A binder for this site has to cover exposed nonpolar side chains, many of them on loops, while also accommodating backbone polar groups and a pair of acidic residues on a neighbouring helix. The site belongs to a thioredoxin family protein from a Candidatus Bathyarchaeota archaeon, and the binder is a 93-residue minibinder. Nothing here rests on binding measurements; every structure and every effect is a computed prediction.

Target sequence: MRKVELFVSPVCPYCPLARKLLAQYKVDNPGFEYIEVNTYTDEGIERGMSLQVMAVPCLVVDDEIKFAGWPFTADDITRVIQ

Starting binder sequence: GPKKEYAKVIKEVLKESGKSKKYAKVLREVAKFFKGVDHFRAFARAFVKNDKELNDNAEKIIKELMRKYGGKDFSPADADLMGRMLARKIKKQ

Predicted structure:
């Protein structure tokens, strides 16, 4: 089962769009673990540092950065989860 | 290199934060890696707000980080993230 992390921050104008996309994607494709990582938390920013996440929104799949920044689409997500 | 706008941002950020002038040298070095003043302002505010004490490793850590990531397109939100991460990396020393 894939582990998918979406890194976000409250000052990121495109993060609400990425959050909406991933929330809908998870509903339509429930076969993976999904969490949002808020980089304004101690745990979230430490997780981002360990993975060298340097952009928001950032999609990480199985500890590997797949998209650093917006935009990306549902089709893009399907390509990297398979 | 830093421009008049970047020097103005450094003065503004240090006044807002109450941080010492020794941060000015570090911020001037970092300014060289930013494409625009808004990006630099976001970074600088995030860094000084979250850093508690500048130490001897700060300049080395900053240069290493900017060497790896300084050529990338990034937004003011990305710059904010970088500033917060740098402050945490320095604090861990």
């Amino acid at each position: 089962m894939r582990k998918v992390e979406l890194f976000v921050s409250p000052v990121c104008p495109y993060c609400p769009l990425a959050r909406k996309l991933l929330a809908q994607y998870k509903v339509d494709n429930p076969g993976f673990e999904y969490i949002e990582v808020n980089t304004y938390t101690d745990e979230g920013i430490e997780r981002g540092m360990s993975l060298q996440v340097m952009a928001v929104p950032c999609l990480v799949v199985d500890d590997e950065i797949k998209f650093a920044g917006w935009p990306f689409t549902a089709d893009d997500i399907t390509r990297v989860i398979q | 290199g830093p421009k008049k706008e970047y020097a103005k941002v450094i003065k503004e950020v240090l006044k807002e934060s109450g941080k010492s002038k020794k941060y000015a040298k570090v911020l001037r070095e970092v300014a060289k890696f930013f494409k625009g003043v808004d990006h630099f302002r976001a970074f600088a505010r995030a860094f000084v707000k979250n850093d508690k004490e500048l130490n001897d490793n700060a300049e080395k850590i900053i240069k290493e980080l900017m060497r790896k990531y300084g050529g990338k397109d990034f937004s003011p939100a990305d710059a904010d993230l970088m500033g917060r991460m740098l402050a945490r990396k320095i604090k861990k020393q």

In the starting model, the binder meets the target mainly through helix 5. Near one end of that helix, Ala77 lies against target Val11 and Cys12, Asp78 hydrogen-bonds to the backbone of target Val56, and Asp80 hydrogen-bonds to target Tyr40. In the middle, binder Leu81, Met82 and Met85 together cover a nonpolar patch that includes target Ile45, Met49, Val53 and Met54, while binder Arg84 reaches target Thr39. Further along, binder Arg88 forms salt bridges with target Asp42 and Glu46, and Lys92, in the following loop, also pairs with that glutamate. From helix 4, binder Leu65 and Tyr69 touch target Met54. Each candidate below is made from, and compared with, the template, meaning the best design at that point.

The first candidate, A77I/D78N, is predicted to bind more weakly than the starting design. Binder Ile77 keeps the alanine's contacts with target Val11 and Cys12 and adds Pro13, while binder Asn78 still rests on target Ala55 and hydrogen-bonds to the Val56 backbone. The losses appear nearby, where binder Asp80 no longer lies against target Val11 and Tyr40, and binder Leu81 loses target Val53. The bulkier isoleucine may shift the helix, but the effects of the two mutations cannot be separated. Neither is kept.

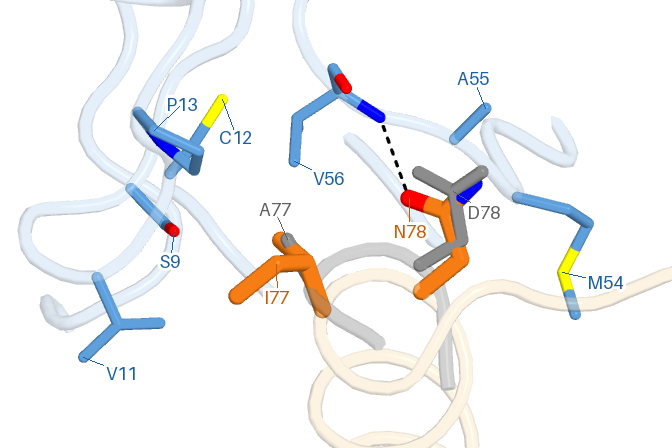
A77I/D78N near target Val11, Cys12, Pro13, Ala55 and Val56, with old side chains in gray, new ones in orange and target residues in blue. In every panel, a dashed line is a polar contact in that particular model; some don't hold up in repeat predictions, and the text doesn't count them.

The candidate R84W/M85L is a far poorer predicted binder and is discarded. In the template, binder Arg84 hydrogen-bonds to both the backbone and the side chain of target Thr39, and binder Met85 lies across target Ile45, Gly48, Met49 and Val53. The mutant cannot be placed reliably on the target, so its contacts are unknown. A rigid indole is unlikely to reproduce the hydrogen bonds of a guanidinium group, although the leucine may share responsibility.

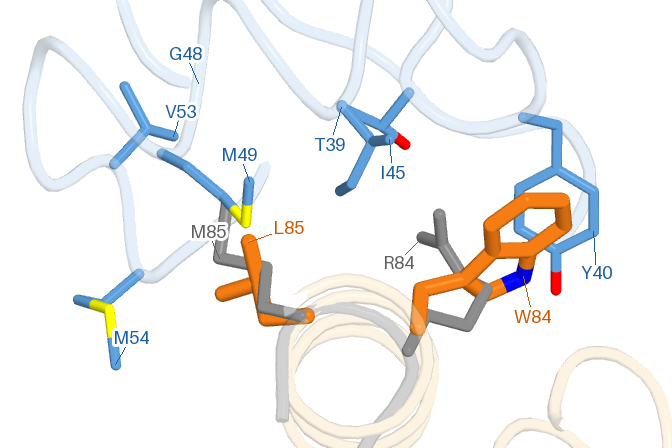
R84W/M85L with target Thr39, Tyr40, Ile45, Met49 and Val53.

On its own, R84N is predicted to be harmful, and the template keeps its arginine. Besides bonding to target Thr39, that arginine lays its long side chain against target Tyr40 and Ile45. Asparagine can also donate hydrogen bonds, but it is probably too short to do both jobs. This is an inference from the template, because the mutant's modelled placement is uncertain.

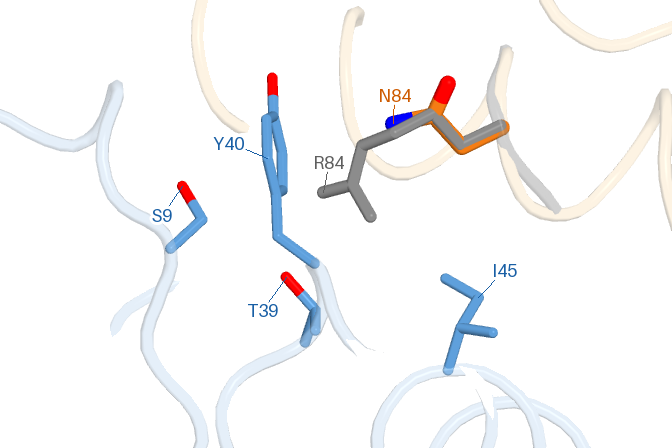
R84N beside target Ser9, Thr39, Tyr40 and Ile45.

The mutation D78A is predicted to be harmless, though it brings no gain and is not adopted. Binder Asp78 rests on target Ala55 and hydrogen-bonds to the Val56 backbone, whereas alanine only grazes target Met54, Ala55 and Val56. The hydrogen bond therefore seems to contribute little overall, perhaps because its benefit is offset by the cost of stripping water from a carboxylate.

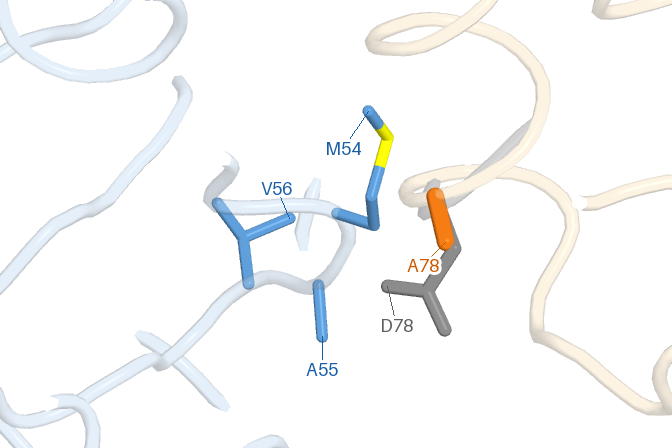
D78A beside target Met54, Ala55 and Val56.

With M85I, the binder is predicted to bind more tightly, and this candidate becomes the template. Binder Ile85 retains the contacts with target Ile45 and Met49, gives up Gly48 and Val53, and gains Met54. Elsewhere, the hydrogen bond from binder Tyr69 to target Gln52 is lost. The improvement evidently does not come from wider contact. More plausibly, a compact hydrocarbon side chain fits this nonpolar patch while sacrificing less conformational freedom than a flexible methionine.

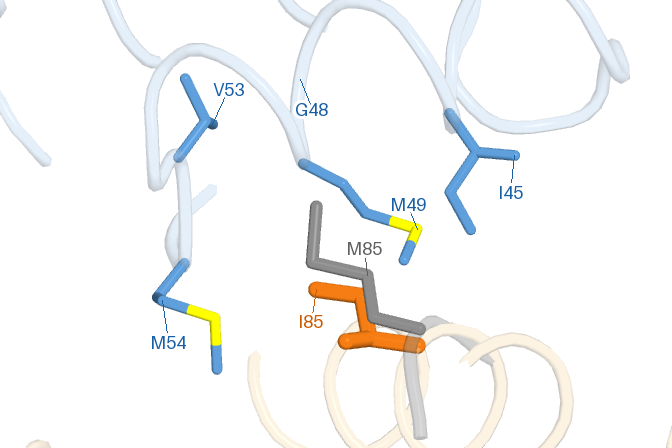
M85I among target Ile45, Gly48, Met49, Val53 and Met54.

On this template, K92R leaves predicted binding about the same, and the lysine stays. Either side chain at this binder loop position forms a salt bridge with target Glu46. In this setting, the broader guanidinium group appears to offer nothing beyond the positive charge that lysine already supplies.

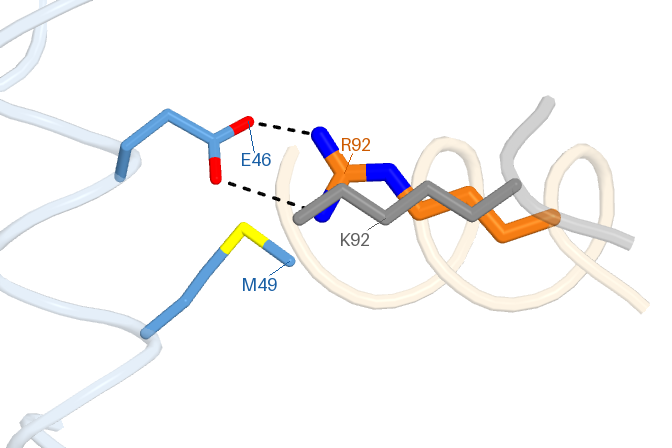
K92R near target Glu46 and Met49.

The mutation K72S is predicted to be harmless and is not carried forward. Binder position 72 lies in a loop, and neither lysine nor serine makes a lasting contact with the target there. Little change is consistent with exchanging one polar side chain for another outside the interface.

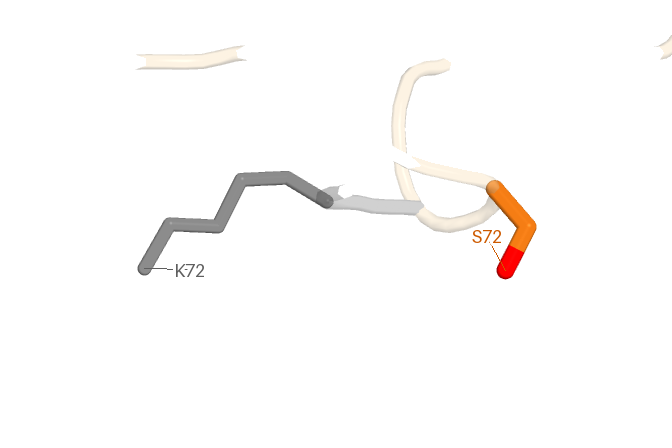
K72S, with the old binder laid onto the new pose and no target residue close enough to draw.

The R88G candidate is predicted to bind much more weakly and is dropped. In the template, binder Arg88 pairs with target Asp42 and Glu46 and lies against Ile45 and Met49, so a single side chain serves both the acidic and the nonpolar parts of the site. The glycine variant yields no dependable model of the complex. Glycine cannot make any of those side-chain interactions and also tends to destabilize helices, so both effects may contribute.

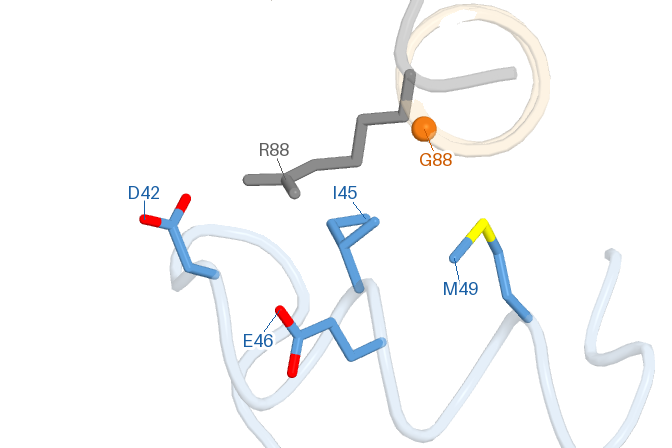
R88G with target Asp42, Ile45, Glu46 and Met49.

Introducing D78L is predicted to be very harmful, so the aspartate is retained. How the mutant sits on the target is unresolved, leaving no new contacts to compare with those of binder Asp78 at target Ala55 and Val56. Since alanine is tolerated here in the starting design, loss of the hydrogen bond is an unlikely explanation by itself. A bulky nonpolar side chain may instead crowd the target loop, or shield its backbone from water without offering a polar partner.

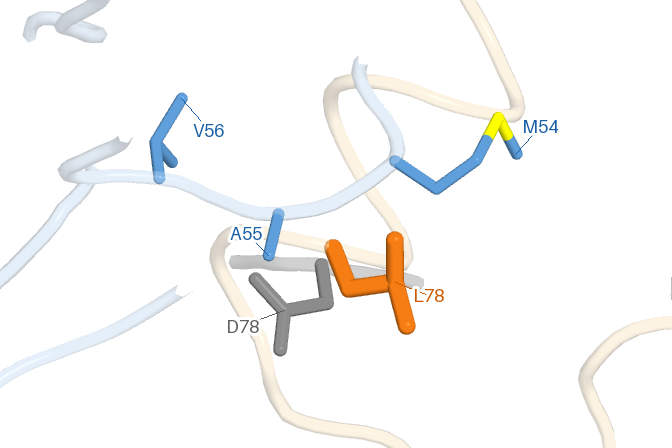
D78L beside target Met54, Ala55 and Val56.

The R84H candidate is a poorer predicted binder and is set aside. Binder His84 still touches target Tyr40 and Ile45, but the contact with target Thr39 disappears, hydrogen bonds included. Together with the asparagine result, this suggests that the position needs the reach of arginine as well as its ability to donate hydrogen bonds.

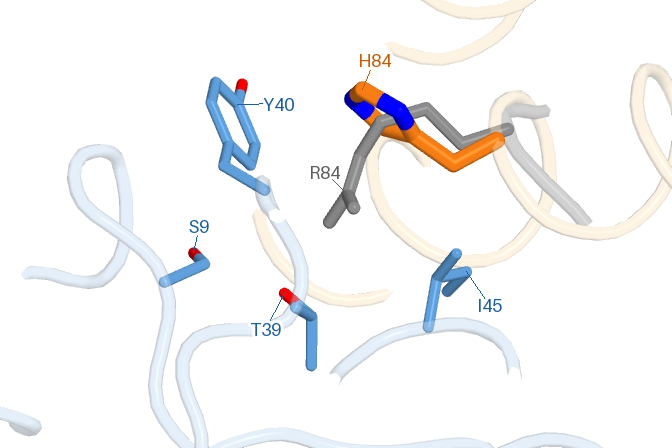
R84H beside target Ser9, Thr39, Tyr40 and Ile45.

The double mutant R84E/K92Y is predicted to bind far more weakly, and the template is unchanged. No trustworthy bound arrangement emerges, so only the old contacts can guide interpretation. Glutamate replaces the donor group that engages target Thr39 and brings negative charge toward an already acidic site, while tyrosine cannot form the salt bridge with target Glu46. Either could be costly, and their shares are unknown.

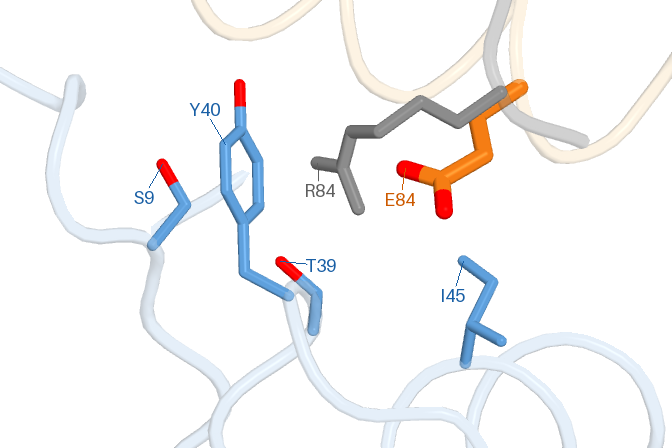
The R84E mutation with target Ser9, Thr39, Tyr40 and Ile45.

The mutation K89S is predicted to be harmful and is not kept. Binder Lys89, on helix 5, lies against target Met49, which serine scarcely reaches. Although lysine is charged at its tip, its methylene chain can act as a nonpolar surface, and losing that cover over the methionine may account for the result.

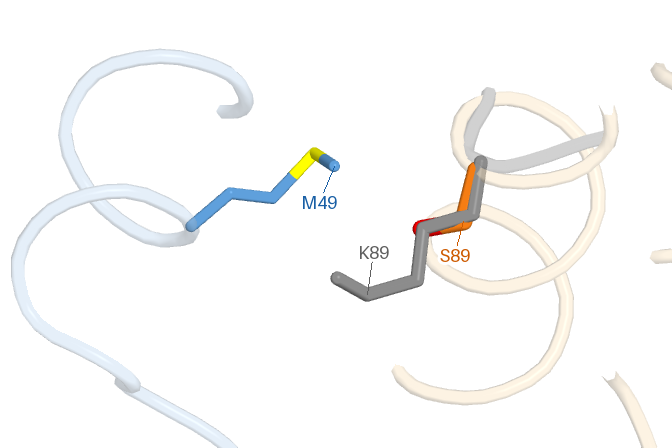
K89S next to target Met49.

The candidate G70A/F74K is a better predicted binder, and both mutations join M85I in the template. Both lie at binder loop positions. Phe74 has no persistent target contact, whereas Lys74 hydrogen-bonds to the backbone of target Ala68, a strand residue. A long, flexible side chain ending in an amino group is well suited to reaching an exposed backbone carbonyl. Binder position 70 stays out of steady contact, though alanine could stiffen the loop. The new bond is an appealing explanation, but neither mutation is tested alone.

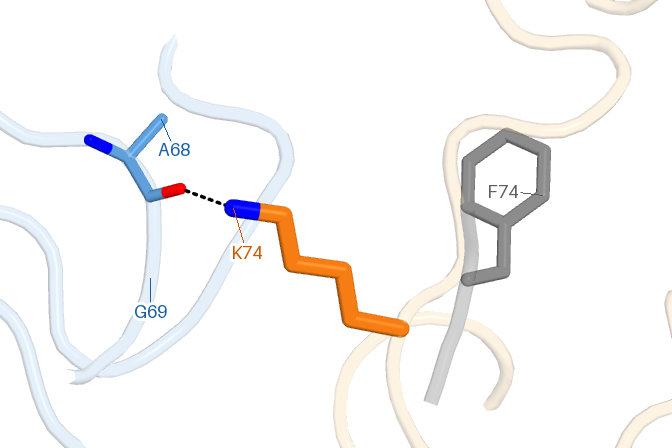
The F74K mutation near target Ala68 and Gly69.

Repeated on the new template, K72S again leaves predicted binding essentially unchanged and is not adopted. Neither side chain engages the target consistently. The contact between binder Lys89 and target Met49 is absent from this model without an evident penalty, which cautions against attributing the K89S result entirely to that contact.

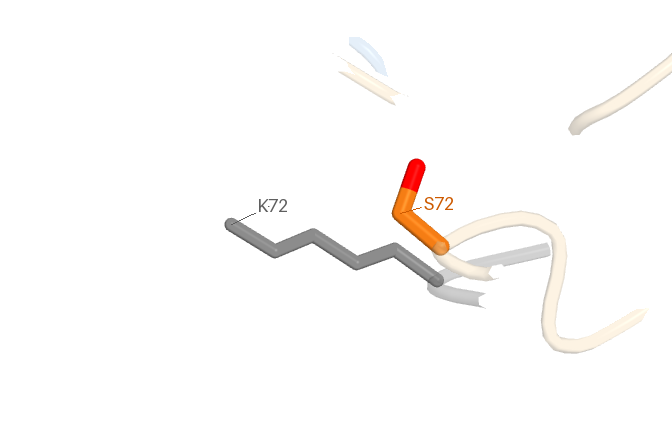
K72S, with no target residue near enough to be shown.

The mutation F34I is predicted to be helpful and enters the template. Binder position 34 is in a loop and has no stable target contact with either side chain. The interface changes elsewhere, as binder Lys68 on helix 4 comes to lie against target Met54 and binder Ile85 loses its contact with that methionine. The smaller side chain may let the binder's helices settle differently, but the contacts do not directly explain the gain.

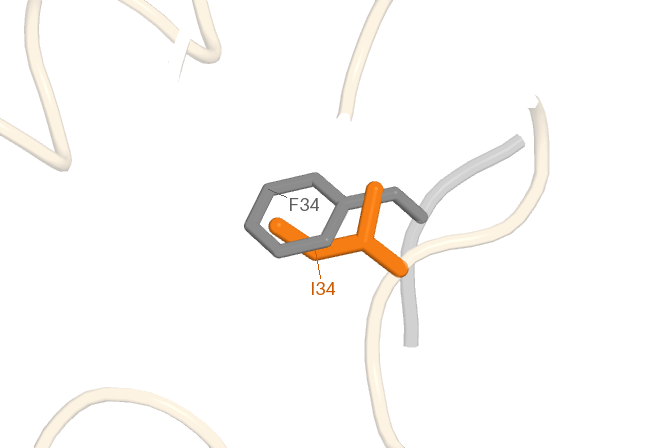
F34I, with no target residue near enough to be shown.

In this background, K92R is predicted to bind much more weakly, so the lysine remains. Binder Arg92 preserves the salt bridge with target Glu46, and the differences arise at other positions. Binder Lys68 loses its hydrogen bond to target Gln52 and its contact with target Met54, and binder Lys74 loses its bond to the backbone of target Ala68. New contacts, from binder Phe33 to target Met54 and from binder Leu81 to target Val53, apparently do not compensate. The pattern suggests a shift in how the binder sits, although its cause is unclear. A mutation predicted to be harmless on one template thus need not remain so on another.

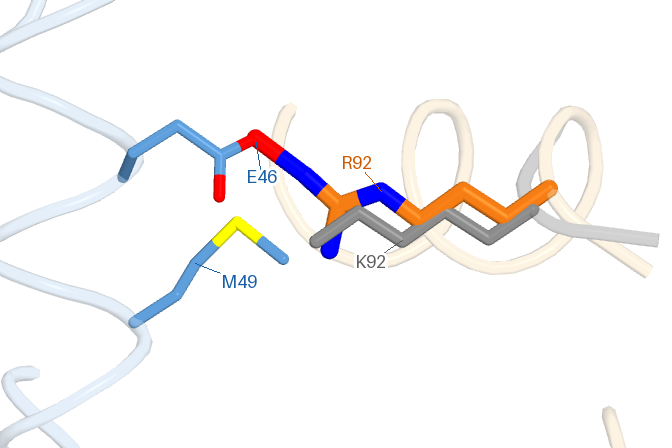
K92R with target Glu46 and Met49.

The best design overall carries F34I/G70A/F74K/M85I and is a far better predicted binder than the starting design, with an interface that is modelled with confidence.

Final binder sequence: GPKKEYAKVIKEVLKESGKSKKYAKVLREVAKFIKGVDHFRAFARAFVKNDKELNDNAEKIIKELMRKYAGKDKSPADADLMGRILARKIKKQ

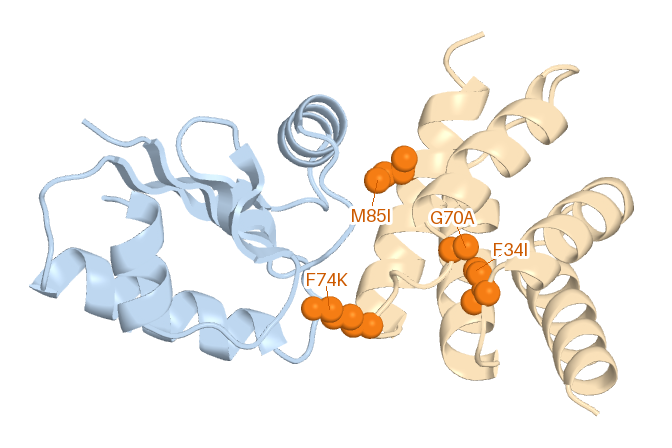
The whole final complex, with the target in pale blue, the binder in pale orange and the side chains that differ from the start as orange spheres.

For this target, the predictions favor a helix with a nonpolar centre flanked by long, positively charged side chains. Binder Leu81, Met82 and Ile85 together cover target Ile45, Met49 and Met54, with isoleucine preferred to methionine at position 85. Arginine is favored at binder position 84, where it bonds to target Thr39, and at position 88, where it pairs with target Asp42 and Glu46. Lysine suits binder position 89, beside target Met49, and is the safer choice at position 92, opposite target Glu46. At the other end of the helix, binder Ala77 and Asp80 meet target Val11, Cys12 and Tyr40, while position 78 accepts either aspartate or alanine.

Outside that helix, the favored design uses binder Lys68 to reach target Gln52 and Met54, and binder Lys74, introduced together with Ala70, to reach the backbone of target Ala68. It also has isoleucine at binder position 34, whose benefit seems indirect. The predictions argue against shortening binder Arg84, Arg88 or Lys89 and against leucine at position 78. Isoleucine at position 77 and tryptophan or glutamate at position 84 also warrant caution, although each appears only alongside a second mutation.